# Computed effects of nanobody replacements against a GNAT family N-acetyltransferase

The target was a GNAT family N-acetyltransferase, possibly a single domain of it, and the binder was a nanobody. Residues are numbered sequentially along each chain shown, not by an antibody scheme.

Target sequence: MSDMEIRDDRAGGRLEAFAGDEVVGHIEYFVLEAPERALVPVHTIVEPEHEGKGIAGSLARELYGIAAREGVVVAPLCPYVVKWAARHPEEAPAADPELLGAAAEWLKTHPGRF

Starting nanobody, the first parent: QVQLQESGGGLVQAGGSLRLSCATSTHLRNIFLMAWFRQAPGKEREFVAVLDLSDGSADYANSVKNRFTISRDNAKNTVYLQMNSLKPEDTAVYYCAAITYRSIGGYPVAQYNWGQGTQVTVSS

Here is the predicted structure of the unmutated complex.
Amino acid sequence: MSDMEIRDDRAGGRLEAFAGDEVVGHIEYFVLEAPERALVPVHTIVEPEHEGKGIAGSLARELYGIAAREGVVVAPLCPYVVKWAARHPEEAPAADPELLGAAAEWLKTHPGRF
Amino acid sequence: QVQLQESGGGLVQAGGSLRLSCATSTHLRNIFLMAWFRQAPGKEREFVAVLDLSDGSADYANSVKNRFTISRDNAKNTVYLQMNSLKPEDTAVYYCAAITYRSIGGYPVAQYNWGQGTQVTVSS
């Protein structure tokens, strides 16, 4: 397998990285509708044998790419994505504090979604 | 829950230097990341610098790289932003942020704690 493929399962709220038929990492996210539409990454997982290969960074980059193509923003709660975004400000515009607060409140009021 | 107080802003001529401080209400060891953001009038808030408090590594926006340095004083629970070679386009309100972990639904997620901001004005 020479190429990693990333697929967006929008209905399930998962962005998955594949090596062949195997998922080797993913971002779990939800879609927030107010105060503006946002993709909210909550959890990033990379399989241990695939760590150190840039998979989590590729997932974060693709998530921001998807948001840009859809005309929406990313409001990251996932610690990995927060750090990745800080290191890539040209690809990852900062989310407004009001939006980040709304994302956290949504997660608190929807237990079991994750 | 973490309270932050920025200080050290002011008016400075282009080419000058300024050091911002962000005092926290908790030990720095309890914080995942300390970051600085800025917001100029009519513009969106933008990233400036981040310090990973677990390993001491720092990263910067390209526009401030090699001019700004983020650092810390663990004894004072304070993070600093040293700003050198200032330009008029650095004019903004500067905010510090402390990113901590909180468990929501069994997931460790980032919790953002923001200061009130300090104004930096760079005159030409």
């Amino acid at each position: 397998m020479s190429d990693m493929e990333i697929r967006d399962d929008r209905a399930g709220g998962r962005l998955e990285a594949f090596a062949g038929d195997e998922v080797v990492g993913h971002i779990e996210y939800f879609v927030l509708e107010a105060p503006e539409r946002a993709l909210v990454p909550v959890h990033t997982i990379v399989e241990p044998e695939h760590e150190g290969k840039g998979i989590a960074g590729s997932l974060a980059r693709e998530l921001y790419g998807i948001a840009a193509r859809e005309g929406v923003v990313v409001a990251p709660l996932c610690p990995y994505v927060v750090k990745w975004a800080a290191r890539h400000p040209e690809e990852a515009p900062a989310a407004d504090p009001e939006l980040l607060g709304a994302a956290a409140e949504w997660l608190k009021t929807h237990p079991g979604r994750f | 829950q973490v309270q932050l107080q920025e200080s050290g802003g002011g008016l400075v001529q282009a080419g000058g230097s300024l050091r911002l401080s962000c005092a926290t209400s908790t030990h720095l060891r309890n914080i995942f990341l300390m970051a600085w953001f800025r917001q100029a009038p009519g513009k969106e808030r933008e990233f400036v610098a981040v310090l990973d408090l677990s390993d001491g590594s720092a990263d910067y926006a390209n526009s401030v790289k090699n001019r700004f340095t983020i650092s810390r004083d663990n004894a004072k629970n304070t993070v600093y932003l040293q700003m050198n070679s200032l330009k008029p386009e650095d004019t903004a309100v500067y905010y510090c942020a402390a990113i901590t972990y909180r468990s929501i639904g069994g997931y460790p997620v980032a919790q953002y704690n923001w200061g009130q901001g300090t104004q930096v004005t760079v005159s030409s």

All structures and outcomes described here were computed by structure prediction, not measured, and real binding may differ.

## F32L + L33R

The candidate carrying F32L and L33R in CDR1 was predicted to bind far worse than the parent, which was kept. In the parent, F32 packed against P79 and L33 against K83, both on a target helix. The candidate gave no reliable placement for either new side chain. R33 would have brought a positive charge towards the positively charged K83, a likely source of repulsion, but the two replacements were not separated.

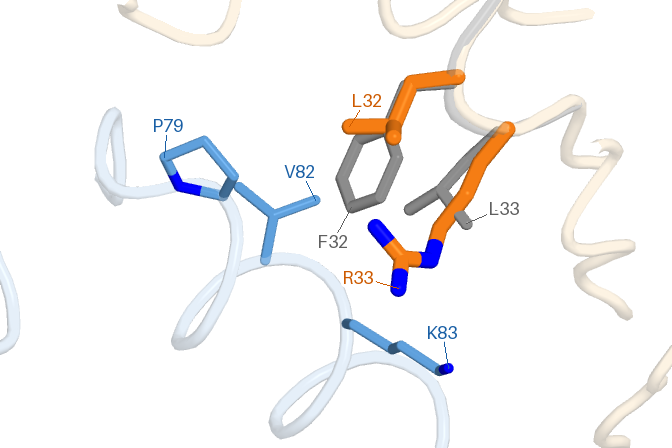
Close-up of F32L and L33R laid onto the parent's pose, with the old side chains in gray, the new ones in orange and target residues P79, V82 and K83 in blue. The close-ups each come from a single predicted structure, whose polar contacts are dashed; the discussion ignores those that don't recur across predictions.

## V109L

V109L, in CDR3, left predicted binding about the same, and the parent stayed in place. V109 had rested on L77, in a target loop. L109 kept that contact and also touched V42 on a strand and L107 on a helix. Leucine is the larger nonpolar side chain, so the wider contact is unsurprising; why it brought no predicted benefit is not clear from the contacts.

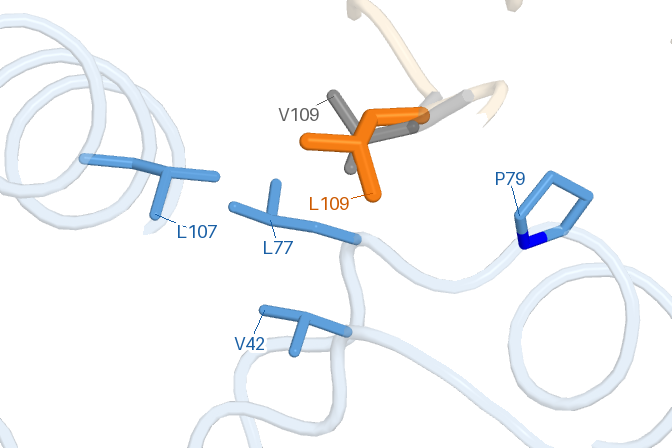
Close-up of V109L with target residues V42, L77, P79 and L107.

## Y101E + V109I

With Y101E and V109I, both in CDR3, the candidate was a far better predicted binder and became the new parent. E101 still packed on P79, as Y101 had. I109 held L77 and added L107. Elsewhere, D52 in CDR2 gained a salt bridge with R87 alongside its existing one with K83. A negative charge at 101 may suit a surface carrying K83 and R87, although no salt bridge from E101 was seen, and the pair cannot be credited separately.

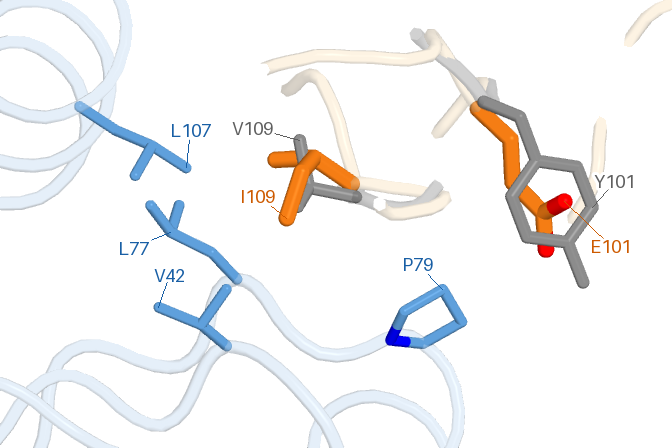
Close-up of V109I and Y101E with target residues V42, L77, P79 and L107.

## E101G

Replacing E101 with glycine made the candidate far worse in predicted binding, so the parent was retained. E101 had packed on P79; G101 had no lasting contact with the target. F32 also lost its contact with K83, and Y107 its hydrogen bond to E28. Glycine has neither a side chain to pack nor a charge, and either lack could account for the loss. As a single replacement, this one ties the result to position 101.

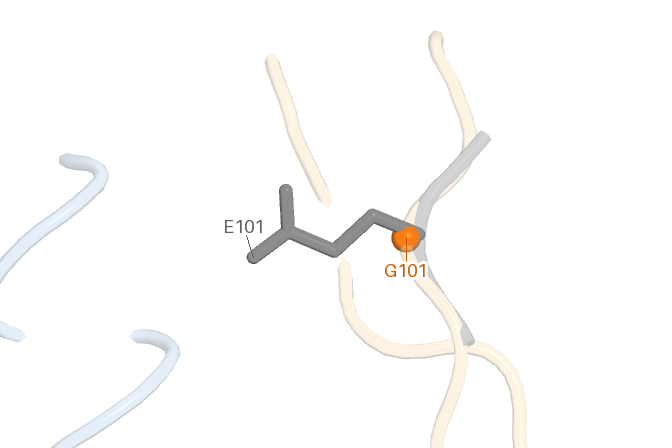
Close-up of E101G, with the old binder laid onto the new pose and no target residue close enough to be drawn.

## F32A + I109T

F32A in CDR1 and I109T in CDR3 together gave a far poorer predicted binder, and the parent was unchanged. F32 had packed on P79 and K83, whereas A32 reached nothing steadily. T109 kept L77 but lost L107. Both new side chains offer less nonpolar surface, which probably weakened the packing, though the share belonging to each is unknown.

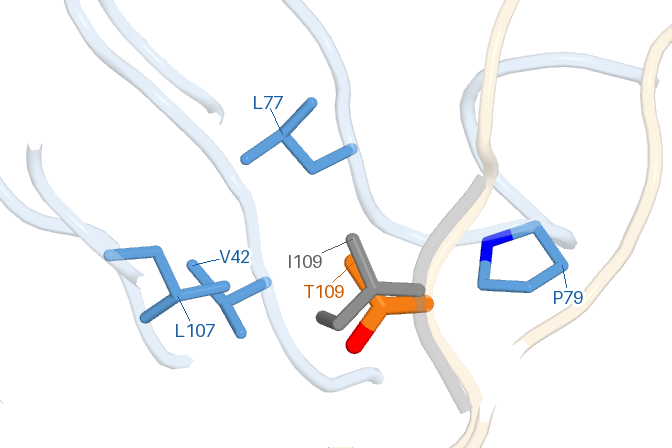
Close-up of I109T with target residues V42, L77, P79 and L107.

## T100L + Y107I

The candidate with T100L and Y107I, both in CDR3, was predicted to bind better and became the parent. Neither T100 nor L100 held a steady target contact. Y107 had hydrogen-bonded to E28 and to the backbone of F114, and had packed on V42, H43 and F114; I107 kept only the packing on H43 and F114. I104 also lost its contact with L107. The contacts therefore shrank while the prediction improved, and they do not explain the gain or show which replacement supplied it.

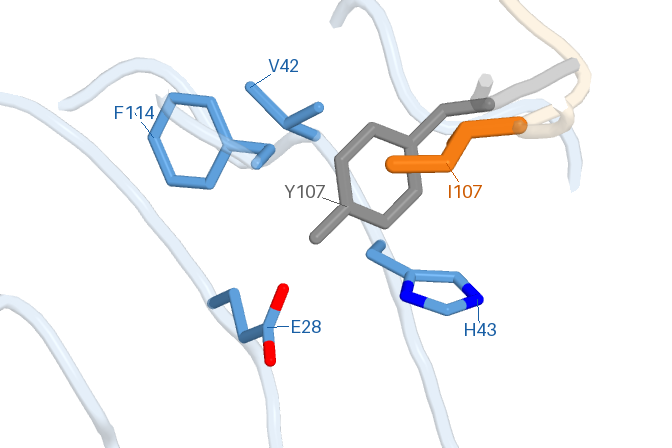
Close-up of Y107I with target residues E28, V42, H43 and F114.

## D59Y + I99L

D59Y in CDR2 and I99L in CDR3 produced a worse predicted binder, leaving the parent in place. D59 had both packed on R87 and formed a salt bridge with it; Y59 kept only the packing. L99 rested on V82 just as I99 had. Around them, I104 gained several contacts, including L107, while F32 lost P79, S57 lost its hydrogen bond to R87 and I109 lost L107. Removing a negative charge beside R87 may have contributed, but these wider shifts blur the cause.

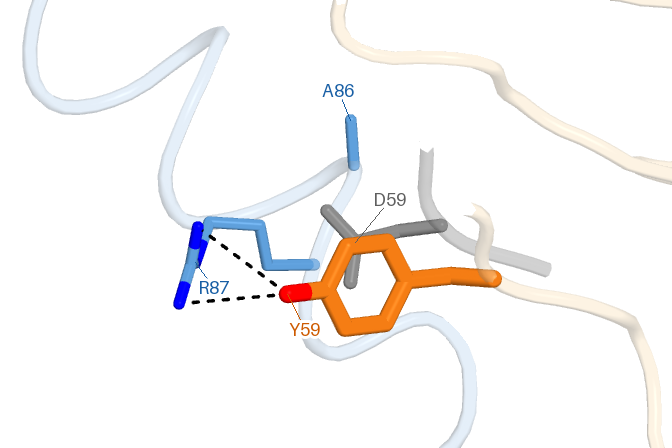
Close-up of D59Y with target residues A86 and R87.

## F32K + V50W

Combining F32K in CDR1 with V50W in CDR2 was predicted to bind worse, and the parent was kept. K32 lost the packing that F32 had made on P79 and K83. W50, by contrast, extended V50's contact with A86 to include K83 and R87. N62 lost E90 and I99 lost V82. Lysine at 32 probably suited the neighborhood of K83 poorly, since the two carry the same charge. The broader contact of W50 did not rescue the pair, and its own effect remains unknown.

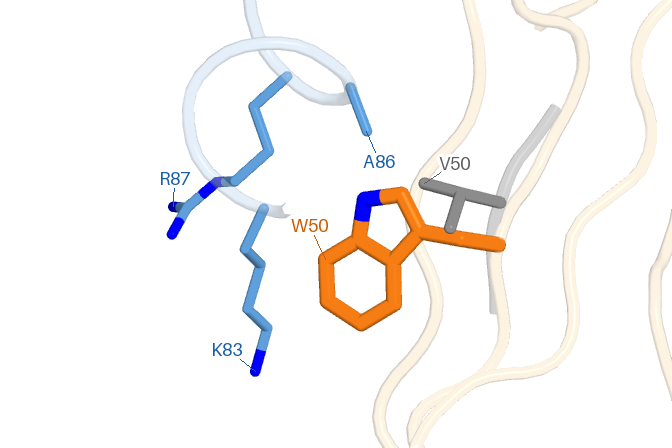
Close-up of V50W with target residues K83, A86 and R87.

## S57E + Y112M

S57E in CDR2 with Y112M in CDR3 made a far poorer predicted binder, so the parent remained. S57 had hydrogen-bonded to R87, and E57 made no steady contact. Y112 had used its side chain to hydrogen-bond to the backbone of P76 while packing on the helix residue L100; M112 did neither. A110 also lost its packing on L77, although I104 gained contacts. Methionine lacks tyrosine's hydroxyl and aromatic ring, a plausible part of the loss, but S57E may have shared in it.

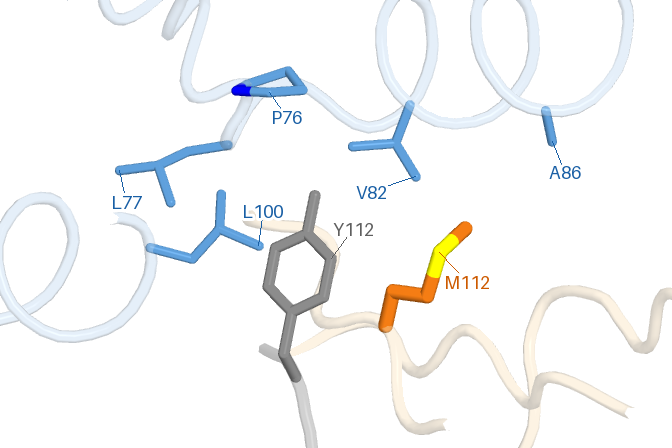
Close-up of Y112M with target residues P76, L77, V82, A86 and L100.

## Y112G

Y112G alone was predicted to bind far worse, and the parent stood. The parent's Y112 bonded to the backbone of P76 and packed on L100, while G112 could not be placed with confidence. Glycine supplies neither ring nor hydroxyl, so both interactions were probably lost. Here the effect belongs to position 112 alone.

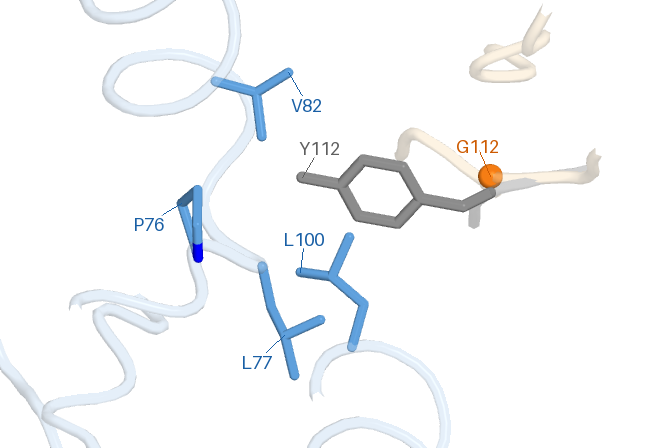
Close-up of Y112G laid onto the parent's pose, with target residues P76, L77, V82 and L100.

## L53A

Shortening L53 to alanine in CDR2 gave about the same predicted binding, and the parent was not replaced. Neither side chain had a steady contact with the target, which fits the absence of an effect.

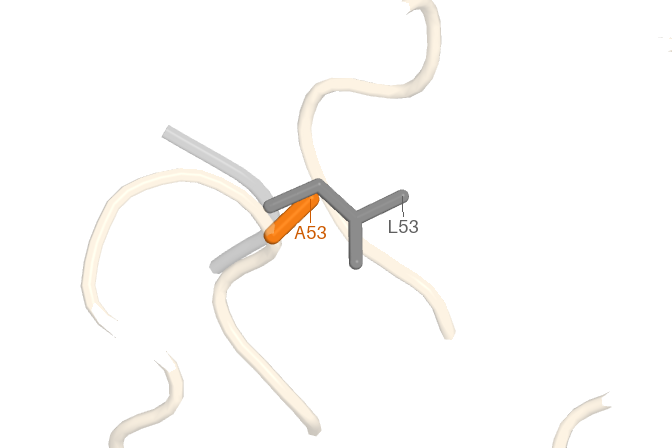
Close-up of L53A, with no target residue close enough to be drawn.

## V50P + D52N

V50P and D52N, both in CDR2, left predicted binding essentially level with the parent, which was retained. P50 packed on A86 as V50 had. D52 had formed salt bridges with K83 and R87; N52, which is uncharged, came only marginally near K83. S57 and D59 also lost their polar contacts with R87, while F32 gained V82 and F47 gained A85. The new packing may have offset the lost charge pairs, but the contacts cannot settle this.

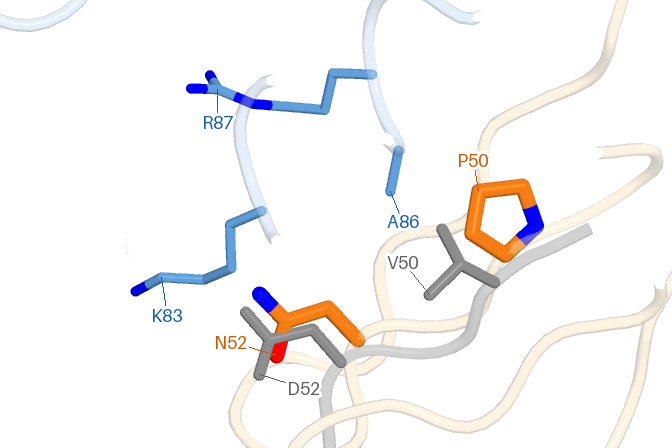
Close-up of D52N and V50P with target residues K83, A86 and R87.

## S57D + E101K

The candidate with S57D in CDR2 and E101K in CDR3 was a far poorer predicted binder, and the parent was kept. D57 exchanged the hydrogen bond of S57 to R87 for a salt bridge with K83, but K101 lost E101's packing on P79. The binder also settled in a different pose, so single contacts are hard to compare. Reversing the charge at 101 probably fitted poorly with a surface containing K83 and R87, though the pair was not separated.

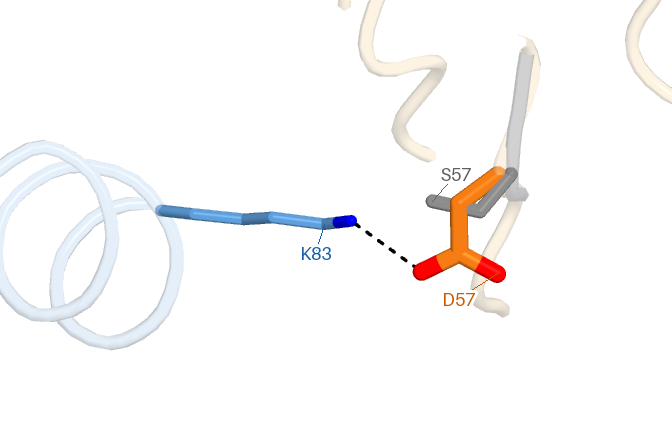
Close-up of S57D, with the old binder laid onto the new pose and target residue K83.

## F32L + P108L

F32L in CDR1 and P108L in CDR3 together were predicted to bind worse, with no change of parent. L32 held K83 but lost P79. Position 108 had only slight contact before and after: P108 with V42, L77 and P79, then L108 with V42 and P79. A salt bridge to R87 passed from D59 to D55, and I99 lost V82. Leucine is smaller than phenylalanine and not aromatic, which may explain the reduced packing at 32, although P108L could also have played a part.

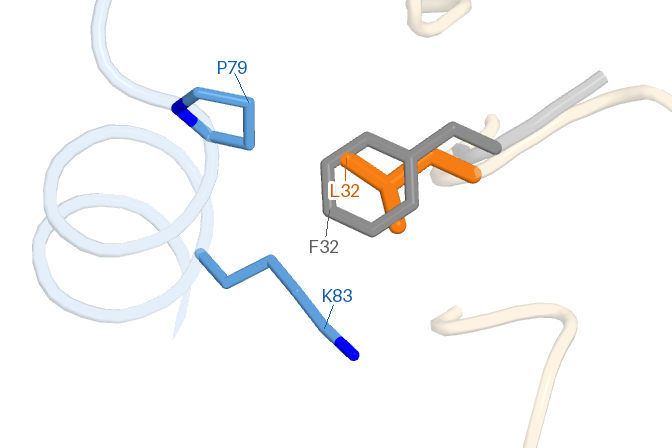
Close-up of F32L with target residues P79 and K83.

## N30S

N30S, in CDR1, was about equal to the parent in predicted binding and was not carried forward. Both side chains lacked a steady target contact, in keeping with the flat result.

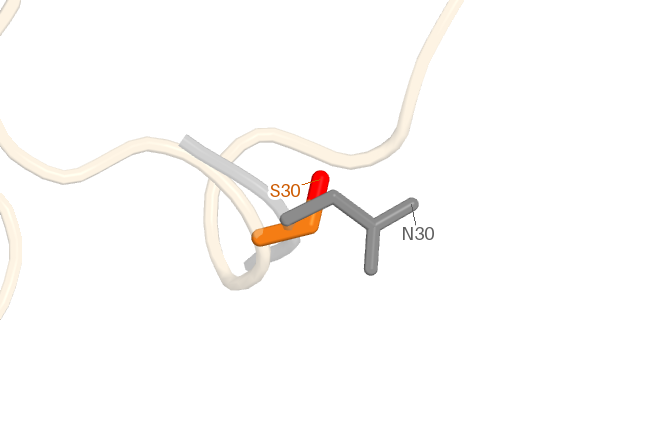
Close-up of N30S, with no target residue close enough to be drawn.

## Y112H

Histidine in place of Y112 gave a worse predicted binder, and the parent was retained. H112 kept the packing on L100 and added V82, but lost the hydrogen bond to the backbone of P76. Nearby, A110 moved its packing from L77 to V82 and I109 lost L107. Histidine is still an aromatic ring, which may be why the packing survived, yet that did not make up for the other losses.

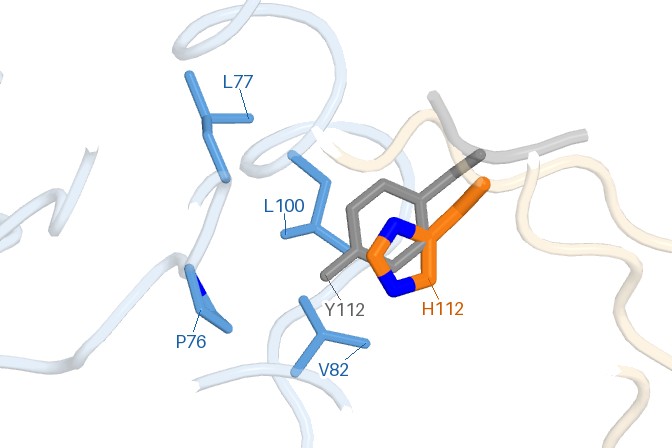
Close-up of Y112H with target residues P76, L77, V82 and L100.

## Y112S

Y112S was predicted to bind far worse, and the parent stayed. S112 lost the bond to P76 and kept only a marginal contact with L100. A110 again left L77 for V82, and I109 again lost L107. Serine has a hydroxyl but no ring, so a small polar side chain was probably not enough here.

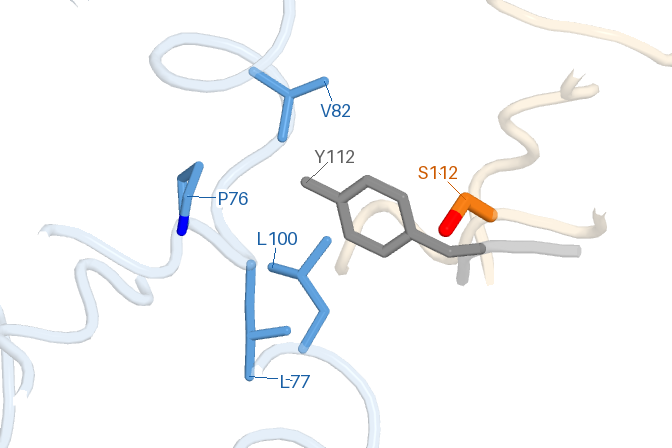
Close-up of Y112S with target residues P76, L77, V82 and L100.

## F32W

F32W, in CDR1, was predicted to bind better than the parent and replaced it. F32 had packed on P79 and K83; W32 kept both and added V82 on the same helix. This came despite the loss of S57's hydrogen bond to R87 and I99's contact with V82. The larger aromatic surface of tryptophan is the likely reason.

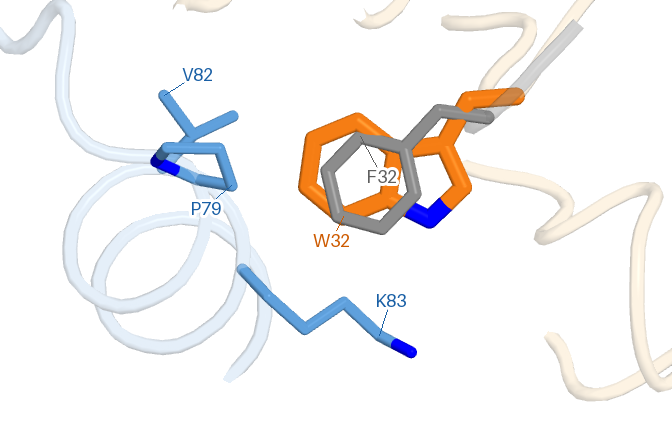
Close-up of F32W with target residues P79, V82 and K83.

## Final design

The overall best design combined F32W, T100L, Y101E, Y107I and V109I, and was predicted to bind far better than the starting nanobody.

Final nanobody: QVQLQESGGGLVQAGGSLRLSCATSTHLRNIWLMAWFRQAPGKEREFVAVLDLSDGSADYANSVKNRFTISRDNAKNTVYLQMNSLKPEDTAVYYCAAILERSIGGIPIAQYNWGQGTQVTVSS

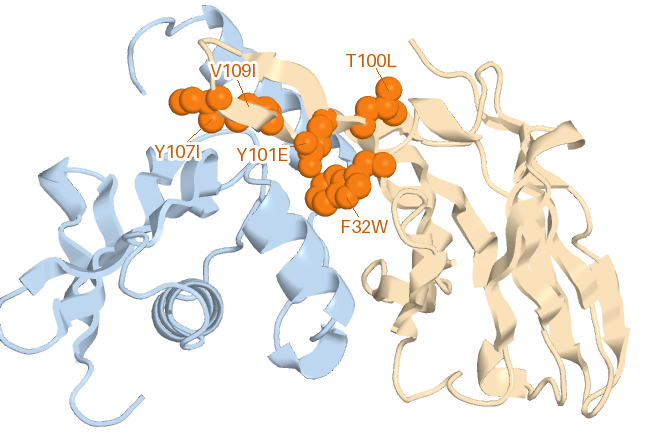
The whole final complex, with the target in pale blue, the binder in pale orange and the side chains that differ from the start as orange spheres.

## What this target wants from a binder

The predictions favor a large aromatic side chain at 32, lying against P79, V82 and K83. Tryptophan surpassed phenylalanine in a direct comparison. Leucine, alanine and lysine appeared only in poorer candidates, always beside a second replacement, so their individual costs are uncertain.

Position 112 calls for tyrosine, which joins packing on L100 to a side-chain hydrogen bond with the backbone of P76. Glycine and serine were each far worse alone, and histidine, which kept the packing, was worse by less. Methionine failed only in company with S57E.

At 101, glutamate is favored over glycine. Lysine is best avoided near K83 and R87, though it was tried only with S57D. At 109, a branched or longer nonpolar side chain suits L77 and L107; isoleucine was part of a strong gain, while leucine merely matched valine. Isoleucine at 107, against H43 and F114, came with an improvement that T100L may share.

The acidic residues of CDR2 face K83 and R87, but their value is less certain. D59Y accompanied a loss, whereas D52N, paired with V50P, cost nothing in the prediction. Positions 30 and 53, without steady contacts, tolerated the smaller side chains tried. Overall, the predictions favor aromatic and nonpolar packing along the P79 to K83 helix face and around L77, L100 and L107, and they advise against adding positive charge beside K83 and R87.